# Tuning a helical minibinder against a Pseudomonas Trm112 family protein

Target, a Trm112 family protein from Pseudomonas: MKCLICEHEAKALESGGPGLALRCRECGSYQVDERLLARLRLSGEILDEQQARTRLHFRRAGHQGLPLLDAADADLLQPRPLIHDWIRDISSC

Starting binder, 67 residues: NSDREHRRRKYGKYLREVEDALELMRRLIAEKGPKASAETRRRWRAMYAKNLRDYERFKRNARRALQ

The target site has a polar end, around E7, H8, E26, E49 and R53, and a hydrophobic stretch running from loop residues P79 and P81 to helical I83, W86, I87 and I90. The binder's helix 1 spans both, while helix 2 lies along the hydrophobic stretch.

All structures and effects on binding here are computed predictions, not laboratory measurements. Each trial swaps residues in the incumbent, the best binder so far, and is judged against it.

## Trial 1: D3→E, Y14→W, M47→H

On helix 1, D3 pairs with target R53 and hydrogen-bonds to H8, while Y14 bonds to target E7 and touches I46 and R80. On helix 2, M47 rests against target W86. The variant is predicted to bind worse and is dropped. It has no reliable placement, so disturbed hydrogen bonding is only a possible cause.

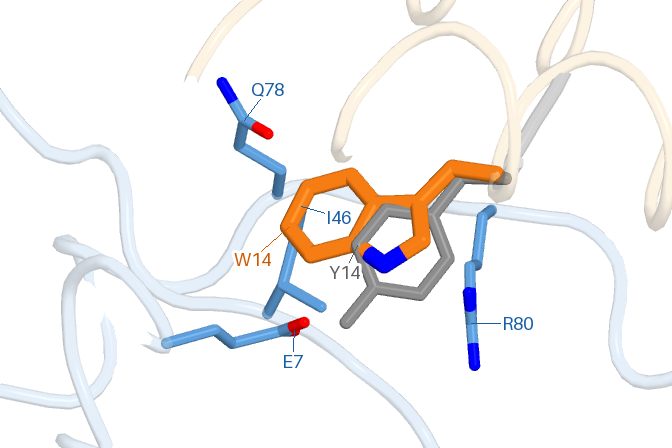
Y14→W overlaid on the incumbent's pose near target E7, I46 and R80, with the old side chain gray, the new one orange and target residues blue. Each close-up shows one of several predicted models, with close polar atoms joined by dashes; a bond that most other predictions lack is treated as absent in the text.

## Trial 2: N51→T

N51, on helix 2, sits against target P81 and W86. The swap is predicted to be helpful, and T51 joins the incumbent. Threonine only grazes those residues, so added contact does not explain the gain. A less polar side chain may suit these hydrophobic neighbours better than an amide.

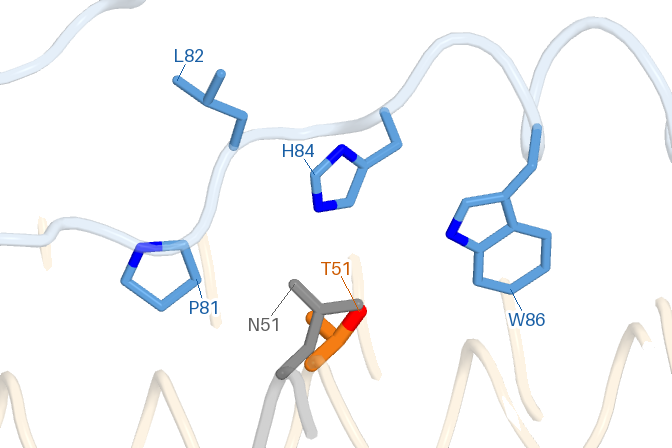
N51→T beside target P81 and W86.

## Trial 3: R7→E, A21→G, Y55→F

On helix 1, R7 forms a salt bridge with target E49 and A21 touches target I83. Y55, on helix 2, brushes target P81. By the model, this variant is far less likely to bind. Its placement is uncertain, but glutamate could repel target E49, and glycine could loosen the helix.

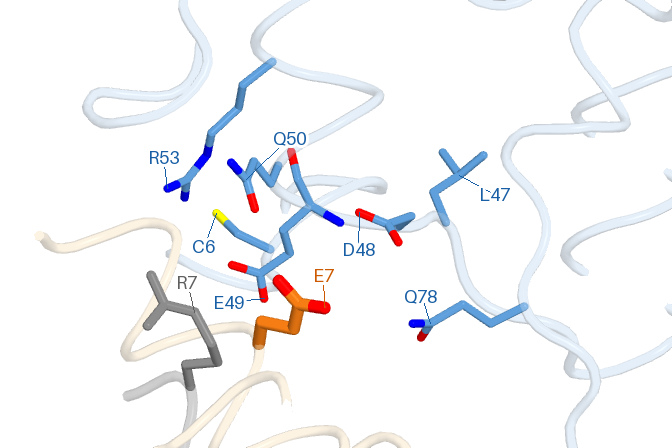
R7→E overlaid on the incumbent's pose near target E49 and R53.

## Trial 4: L28→M, R43→F, D54→I

L28, on helix 1, leans on target I90. On helix 2, R43 pairs with target D89 and D54 touches target P81. Together the swaps are predicted to be very harmful. No dependable pose emerges. Trading two charged residues for hydrophobic ones may be costly, though neither change is isolated.

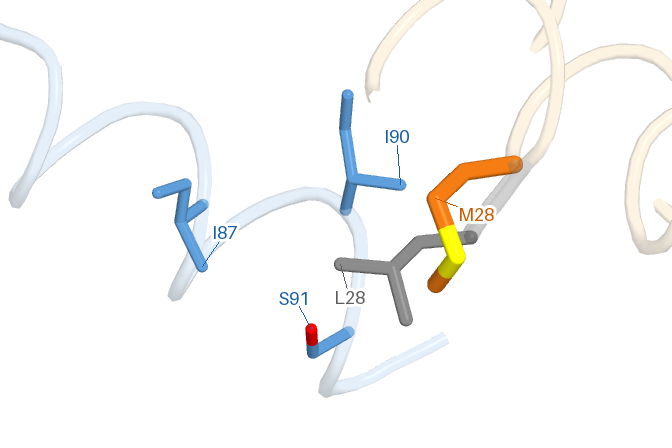
L28→M beside target I87, I90 and S91.

## Trial 5: R57→V

In the incumbent, R57 on helix 2 makes no lasting target contact. The valine variant is predicted to bind better and is carried forward. V57 lightly touches target P79, while binder E17 loses its salt bridge to target R80. A compact nonpolar group plausibly suits the proline, though so little contact is a thin explanation.

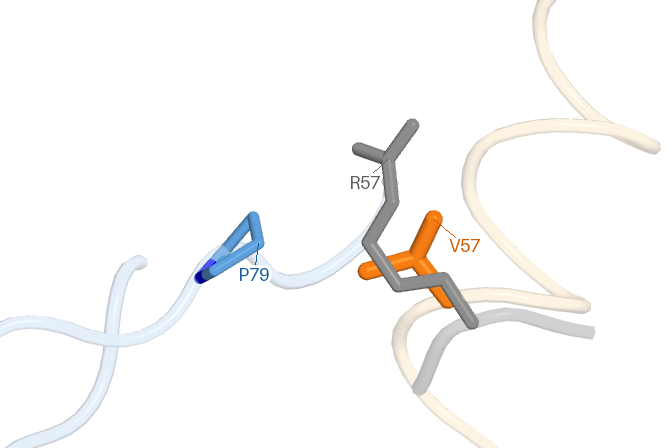
R57→V beside target P79.

## Trial 6: T40→K, W44→V, F58→M

All three lie on helix 2. T40 has no consistent partner, W44 covers target I90 and C93, and F58 meets target I46 and R80. The combination is more likely to bind, by the model, and becomes the incumbent.

K40 reaches target C93, V44 keeps target I90, and M58 skims target P79, R80 and P81. Binder E17 regains its bridge to target R80 and binder D54 meets target P79, while binder K32 loses hydrogen bonds to the target backbone at I90 and C93. Better seating along the proline loop may outweigh those losses, but no single swap can take the credit.

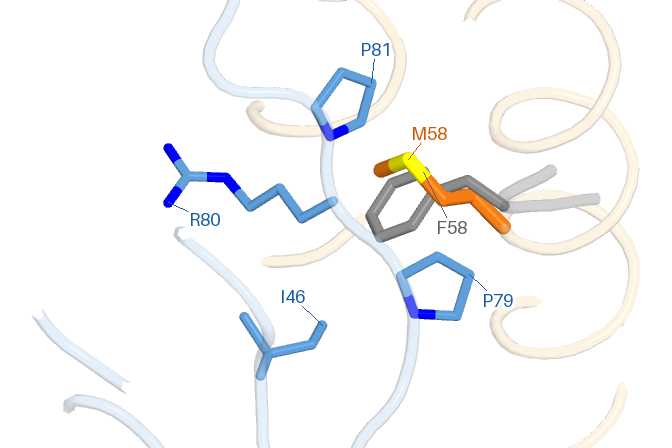
F58→M among target I46, P79, R80 and P81.

## Trial 7: E17→W, M47→N, D54→E

E17, on helix 1, pairs with target R80, M47 touches target W86, and D54 lies against target P79 and P81. Predicted binding is much worse. The complex is too uncertain to read, but the swaps remove a charge partner and put an amide beside tryptophan, either of which could hurt.

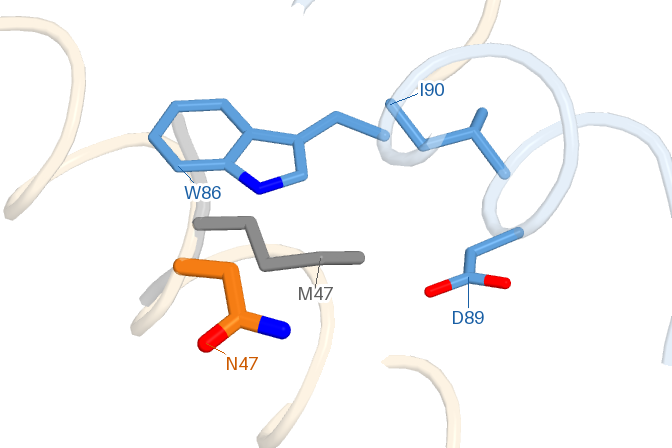
M47→N overlaid on the incumbent's pose near target W86, D89 and I90.

## Trial 8: D3→Q, H6→R, V18→F

Along helix 1, D3 engages target H8 and R53, H6 hydrogen-bonds to the target backbone from C6 to H8, and V18 touches target P81. This set is predicted to be strongly harmful. No trustworthy arrangement results, and disruption of the polar network is one reasonable guess.

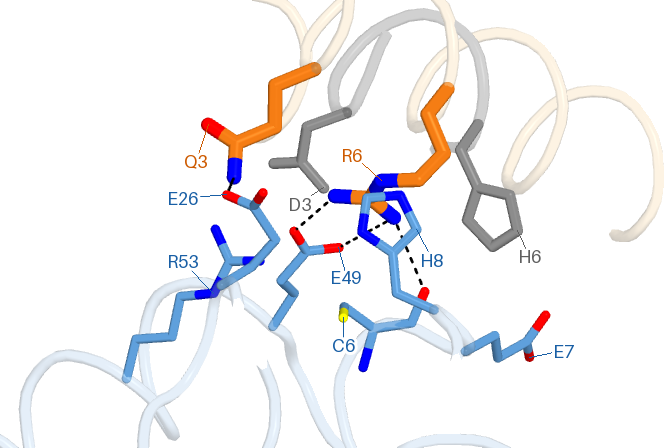
H6→R and D3→Q near target C6, E7, H8 and R53.

## Trial 9: T51→F

T51 now rests against target W86. Phenylalanine is predicted to be harmless, with binding about unchanged, so the incumbent keeps threonine. F51 contacts target P81, I83 and W86, and binder K32 picks up target C93. The position apparently has room for a nonpolar ring, yet the extra contact brings no clear benefit.

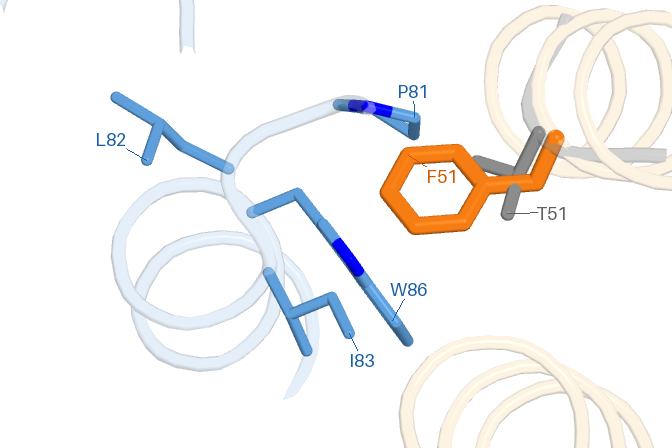
T51→F beside target P81, I83 and W86.

## Trial 10: H6→R, L28→H, M47→W

H6 holds the target backbone around E7, while L28 and M47 meet target I90 and W86 respectively. The model makes this variant much less likely to bind. It cannot be placed reliably. Altered hydrogen bonding, polarity beside the isoleucine and crowding at the tryptophan are all candidate causes.

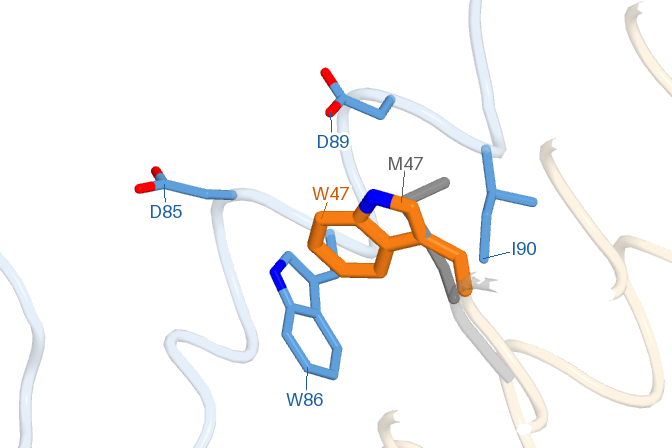
M47→W overlaid on the incumbent's pose near target W86, D89 and I90.

## Trial 11: K40→D, T51→Y, N61→Q

On helix 2, K40, T51 and N61 touch target C93, W86 and Q78 respectively. The result is predicted to bind far worse, with no settled pose. Since phenylalanine fits at binder position 51, ring size alone is an unlikely cause. The tyrosine hydroxyl or either accompanying swap could be responsible.

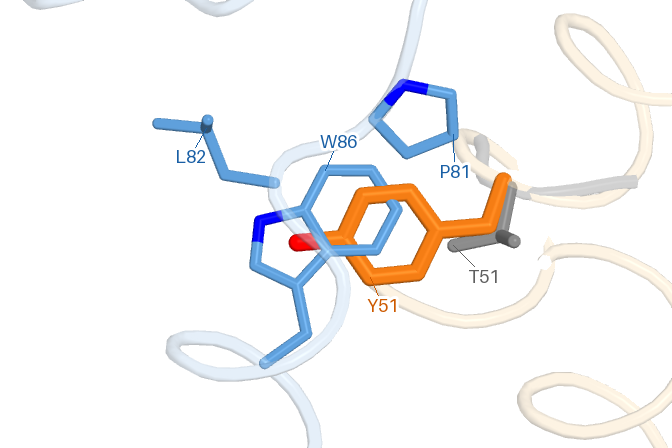
T51→Y overlaid on the incumbent's pose near target P81 and W86.

## Trial 12: K40→M, R43→Y, V44→W

K40 touches target C93, R43 now only grazes target D89, and V44 meets target I90. These swaps are predicted to be helpful, and all three enter the incumbent.

The restored W44 spans target W86, I90 and C93, while Y43 brushes target W86 and M40 has no regular partner. Binder K32 gains contact with target S91 and a backbone hydrogen bond at C93. Binder T51 reaches target I83, and binder M25 leaves target I90. Broader coverage by tryptophan is a plausible reason, but it is not isolated, and trial 6 comes out ahead while removing that same ring.

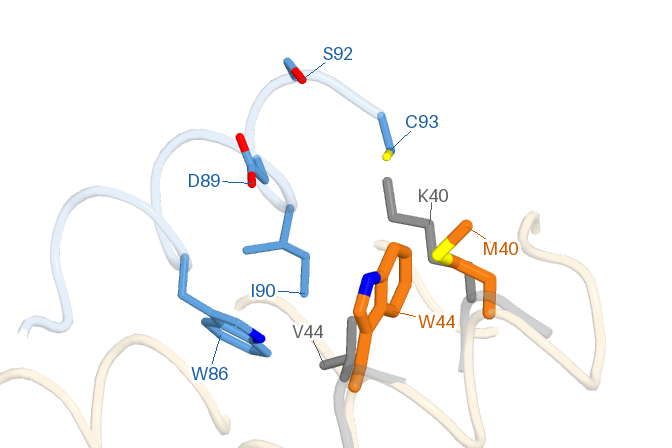
V44→W and K40→M near target W86, I90 and C93.

## Trial 13: K13→R, Y43→R, N61→K

K13, on helix 1, sits near the like-charged target K2. Y43 skims target W86, and N61 touches target Q78. Binding is far less likely, by the model, and no credible pose shows why. Earlier incumbents carry R43, which suggests looking to the other swaps or the accumulated positive charge.

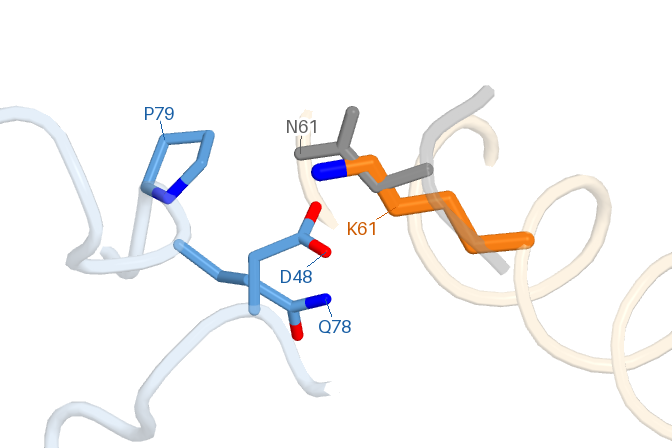
N61→K near target D48, Q78 and P79.

## Trial 14: L28→I, M47→L, M58→Q

L28, M47 and M58 lie against target I90, W86 and R80 respectively. The trio is predicted to be very harmful. The new contacts are unresolved. Two swaps stay hydrophobic, so side-chain shape may matter there, or the polar glutamine may carry the cost.

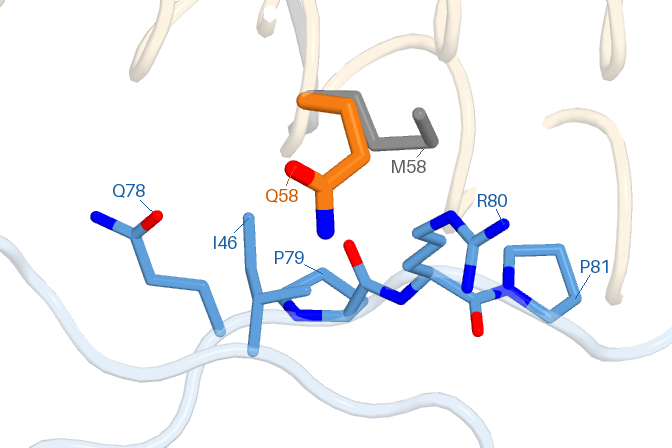
M58→Q overlaid on the incumbent's pose near target I46, P79 and R80.

## Trial 15: D3→K, K10→R, V18→F

D3 links to target H8 and R53, and V18 touches target P81. K10, also on helix 1, pairs with target E49 and bonds to the target backbone at I5. The variant is predicted to bind much worse.

K3 now bridges to target E26, R10 keeps target E49 but moves its backbone bond to C6, and F18 spreads over target P79 to P81. Despite further gains elsewhere, binder H6 loses its backbone bonds to target E7 and H8. The new contacts probably fail to repay the damage to the polar network.

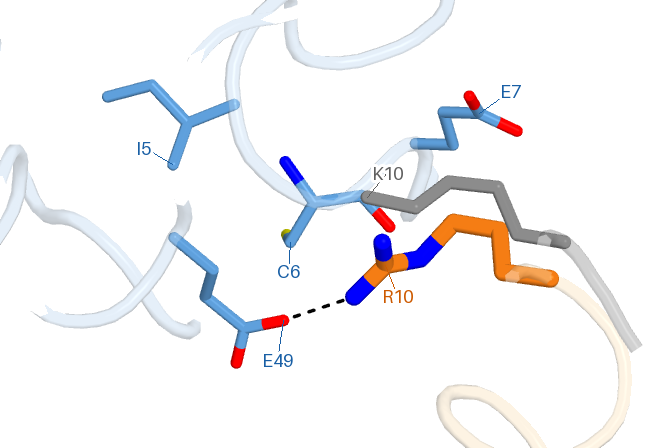
K10→R near target I5, C6, E7 and E49.

## Trial 16: D3→Y

D3 holds target H8 and R53 while sitting close to the acidic target residues E26 and E49. This lone swap is predicted to be severely harmful.

Y3 touches target C6, H8 and E26 and hydrogen-bonds to R53, but the salt bridge and the bond to H8 are gone. Binder H6 also loses its backbone bond to target E7, and binder R7 its close packing with target E49. A short carboxylate seems to fit this network in a way a bulky neutral ring cannot.

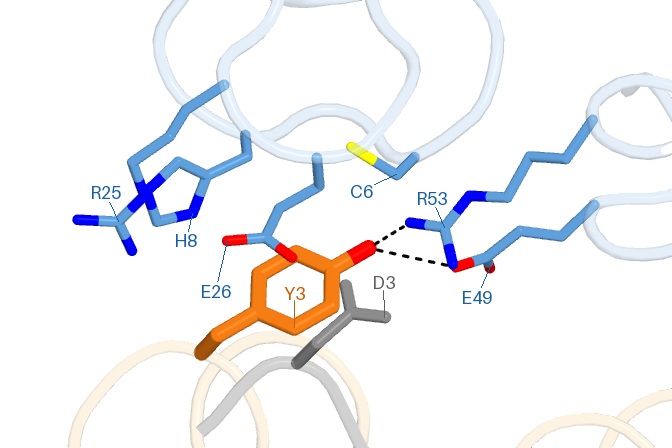
D3→Y among target C6, H8, E26 and R53.

## Trial 17: D3→Q, L24→Y, K32→S

D3 pairs with target R53. Further along helix 1, L24 meets target I87, and K32 bonds to the target backbone at S91 and C93. By the model, the variant is far less likely to bind. Its pose is undetermined, but weakened polar contacts at both ends of the helix could account for the result.

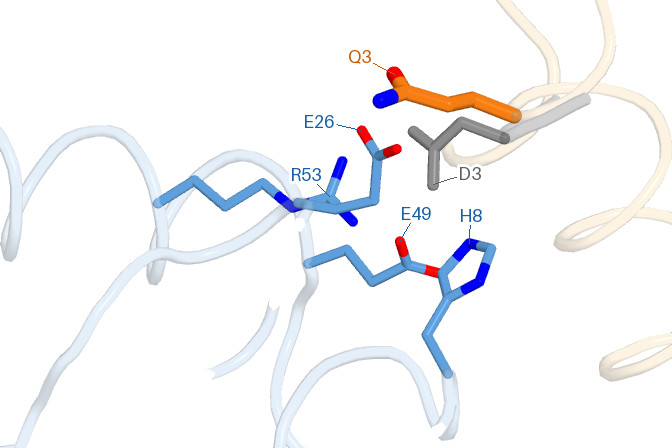
D3→Q overlaid on the incumbent's pose near target H8, E26, E49 and R53.

## Trial 18: D3→H, H6→N, V57→Y

D3 and H6 both hydrogen-bond to target H8, and V57 now sits against target P79. Predicted binding is far worse, and the incumbent stays. There is no firm placement to inspect. Losing the aspartate is a natural suspect given trial 16, though the other swaps may contribute.

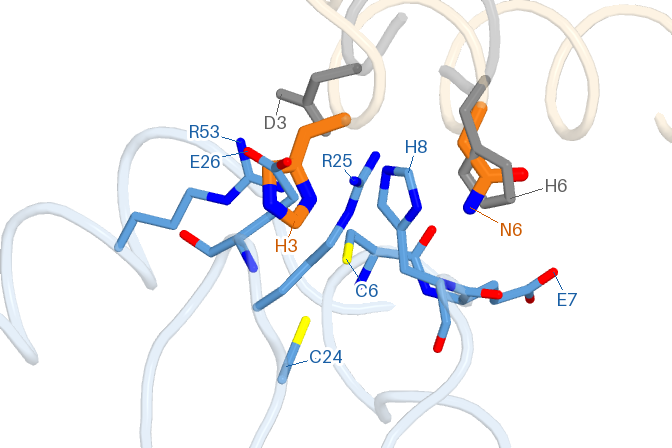
D3→H and H6→N overlaid on the incumbent's pose near target E7, H8, E26 and R53.

## The resulting design and what the target wants

The best design is the incumbent from trial 12, which is predicted to bind far better than the start. Its net swaps, all on helix 2, are T40→M, R43→Y, N51→T, R57→V and F58→M.

Final binder: NSDREHRRRKYGKYLREVEDALELMRRLIAEKGPKASAEMRRYWRAMYAKTLRDYEVMKRNARRALQ

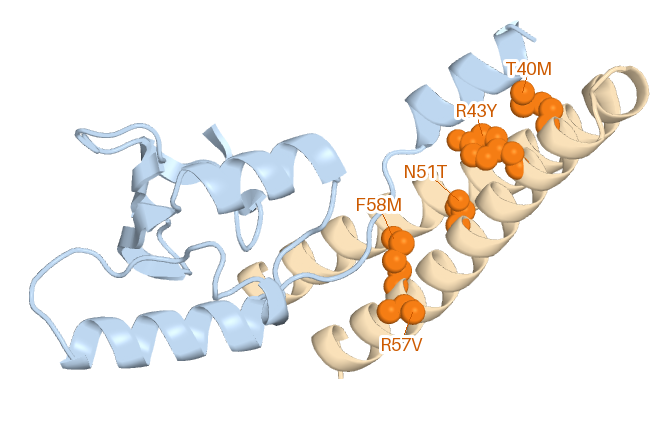
The final complex, with the target pale blue, the binder pale orange and side chains that differ from the start as orange spheres.

At the polar end, the predictions favor keeping helix 1 as it is: a short acid at position 3 for target H8 and R53, histidine at 6 for the target backbone, positive residues at 7 and 10 for target E49, and tyrosines at 11 and 14 beside target I46. Among these, only position 3 is tested alone.

Along the hydrophobic stretch, they favor nonpolar side chains, with binder V18, A21, L24, M25, L28, I29, W44 and M47 covering target P81, I83, W86, I87 and I90. Binder E17 and K32 add polar links to target R80 and the C-terminal backbone. Near the target prolines, single swaps support lower polarity: threonine or phenylalanine at binder position 51, and valine at 57.

The predictions argue against replacing binder D3 or trading its hydrogen-bond network for more bulk. Reversing the charge of binder R7, or changing H6, L28 or M47, also looks risky, although that evidence comes only from combined swaps.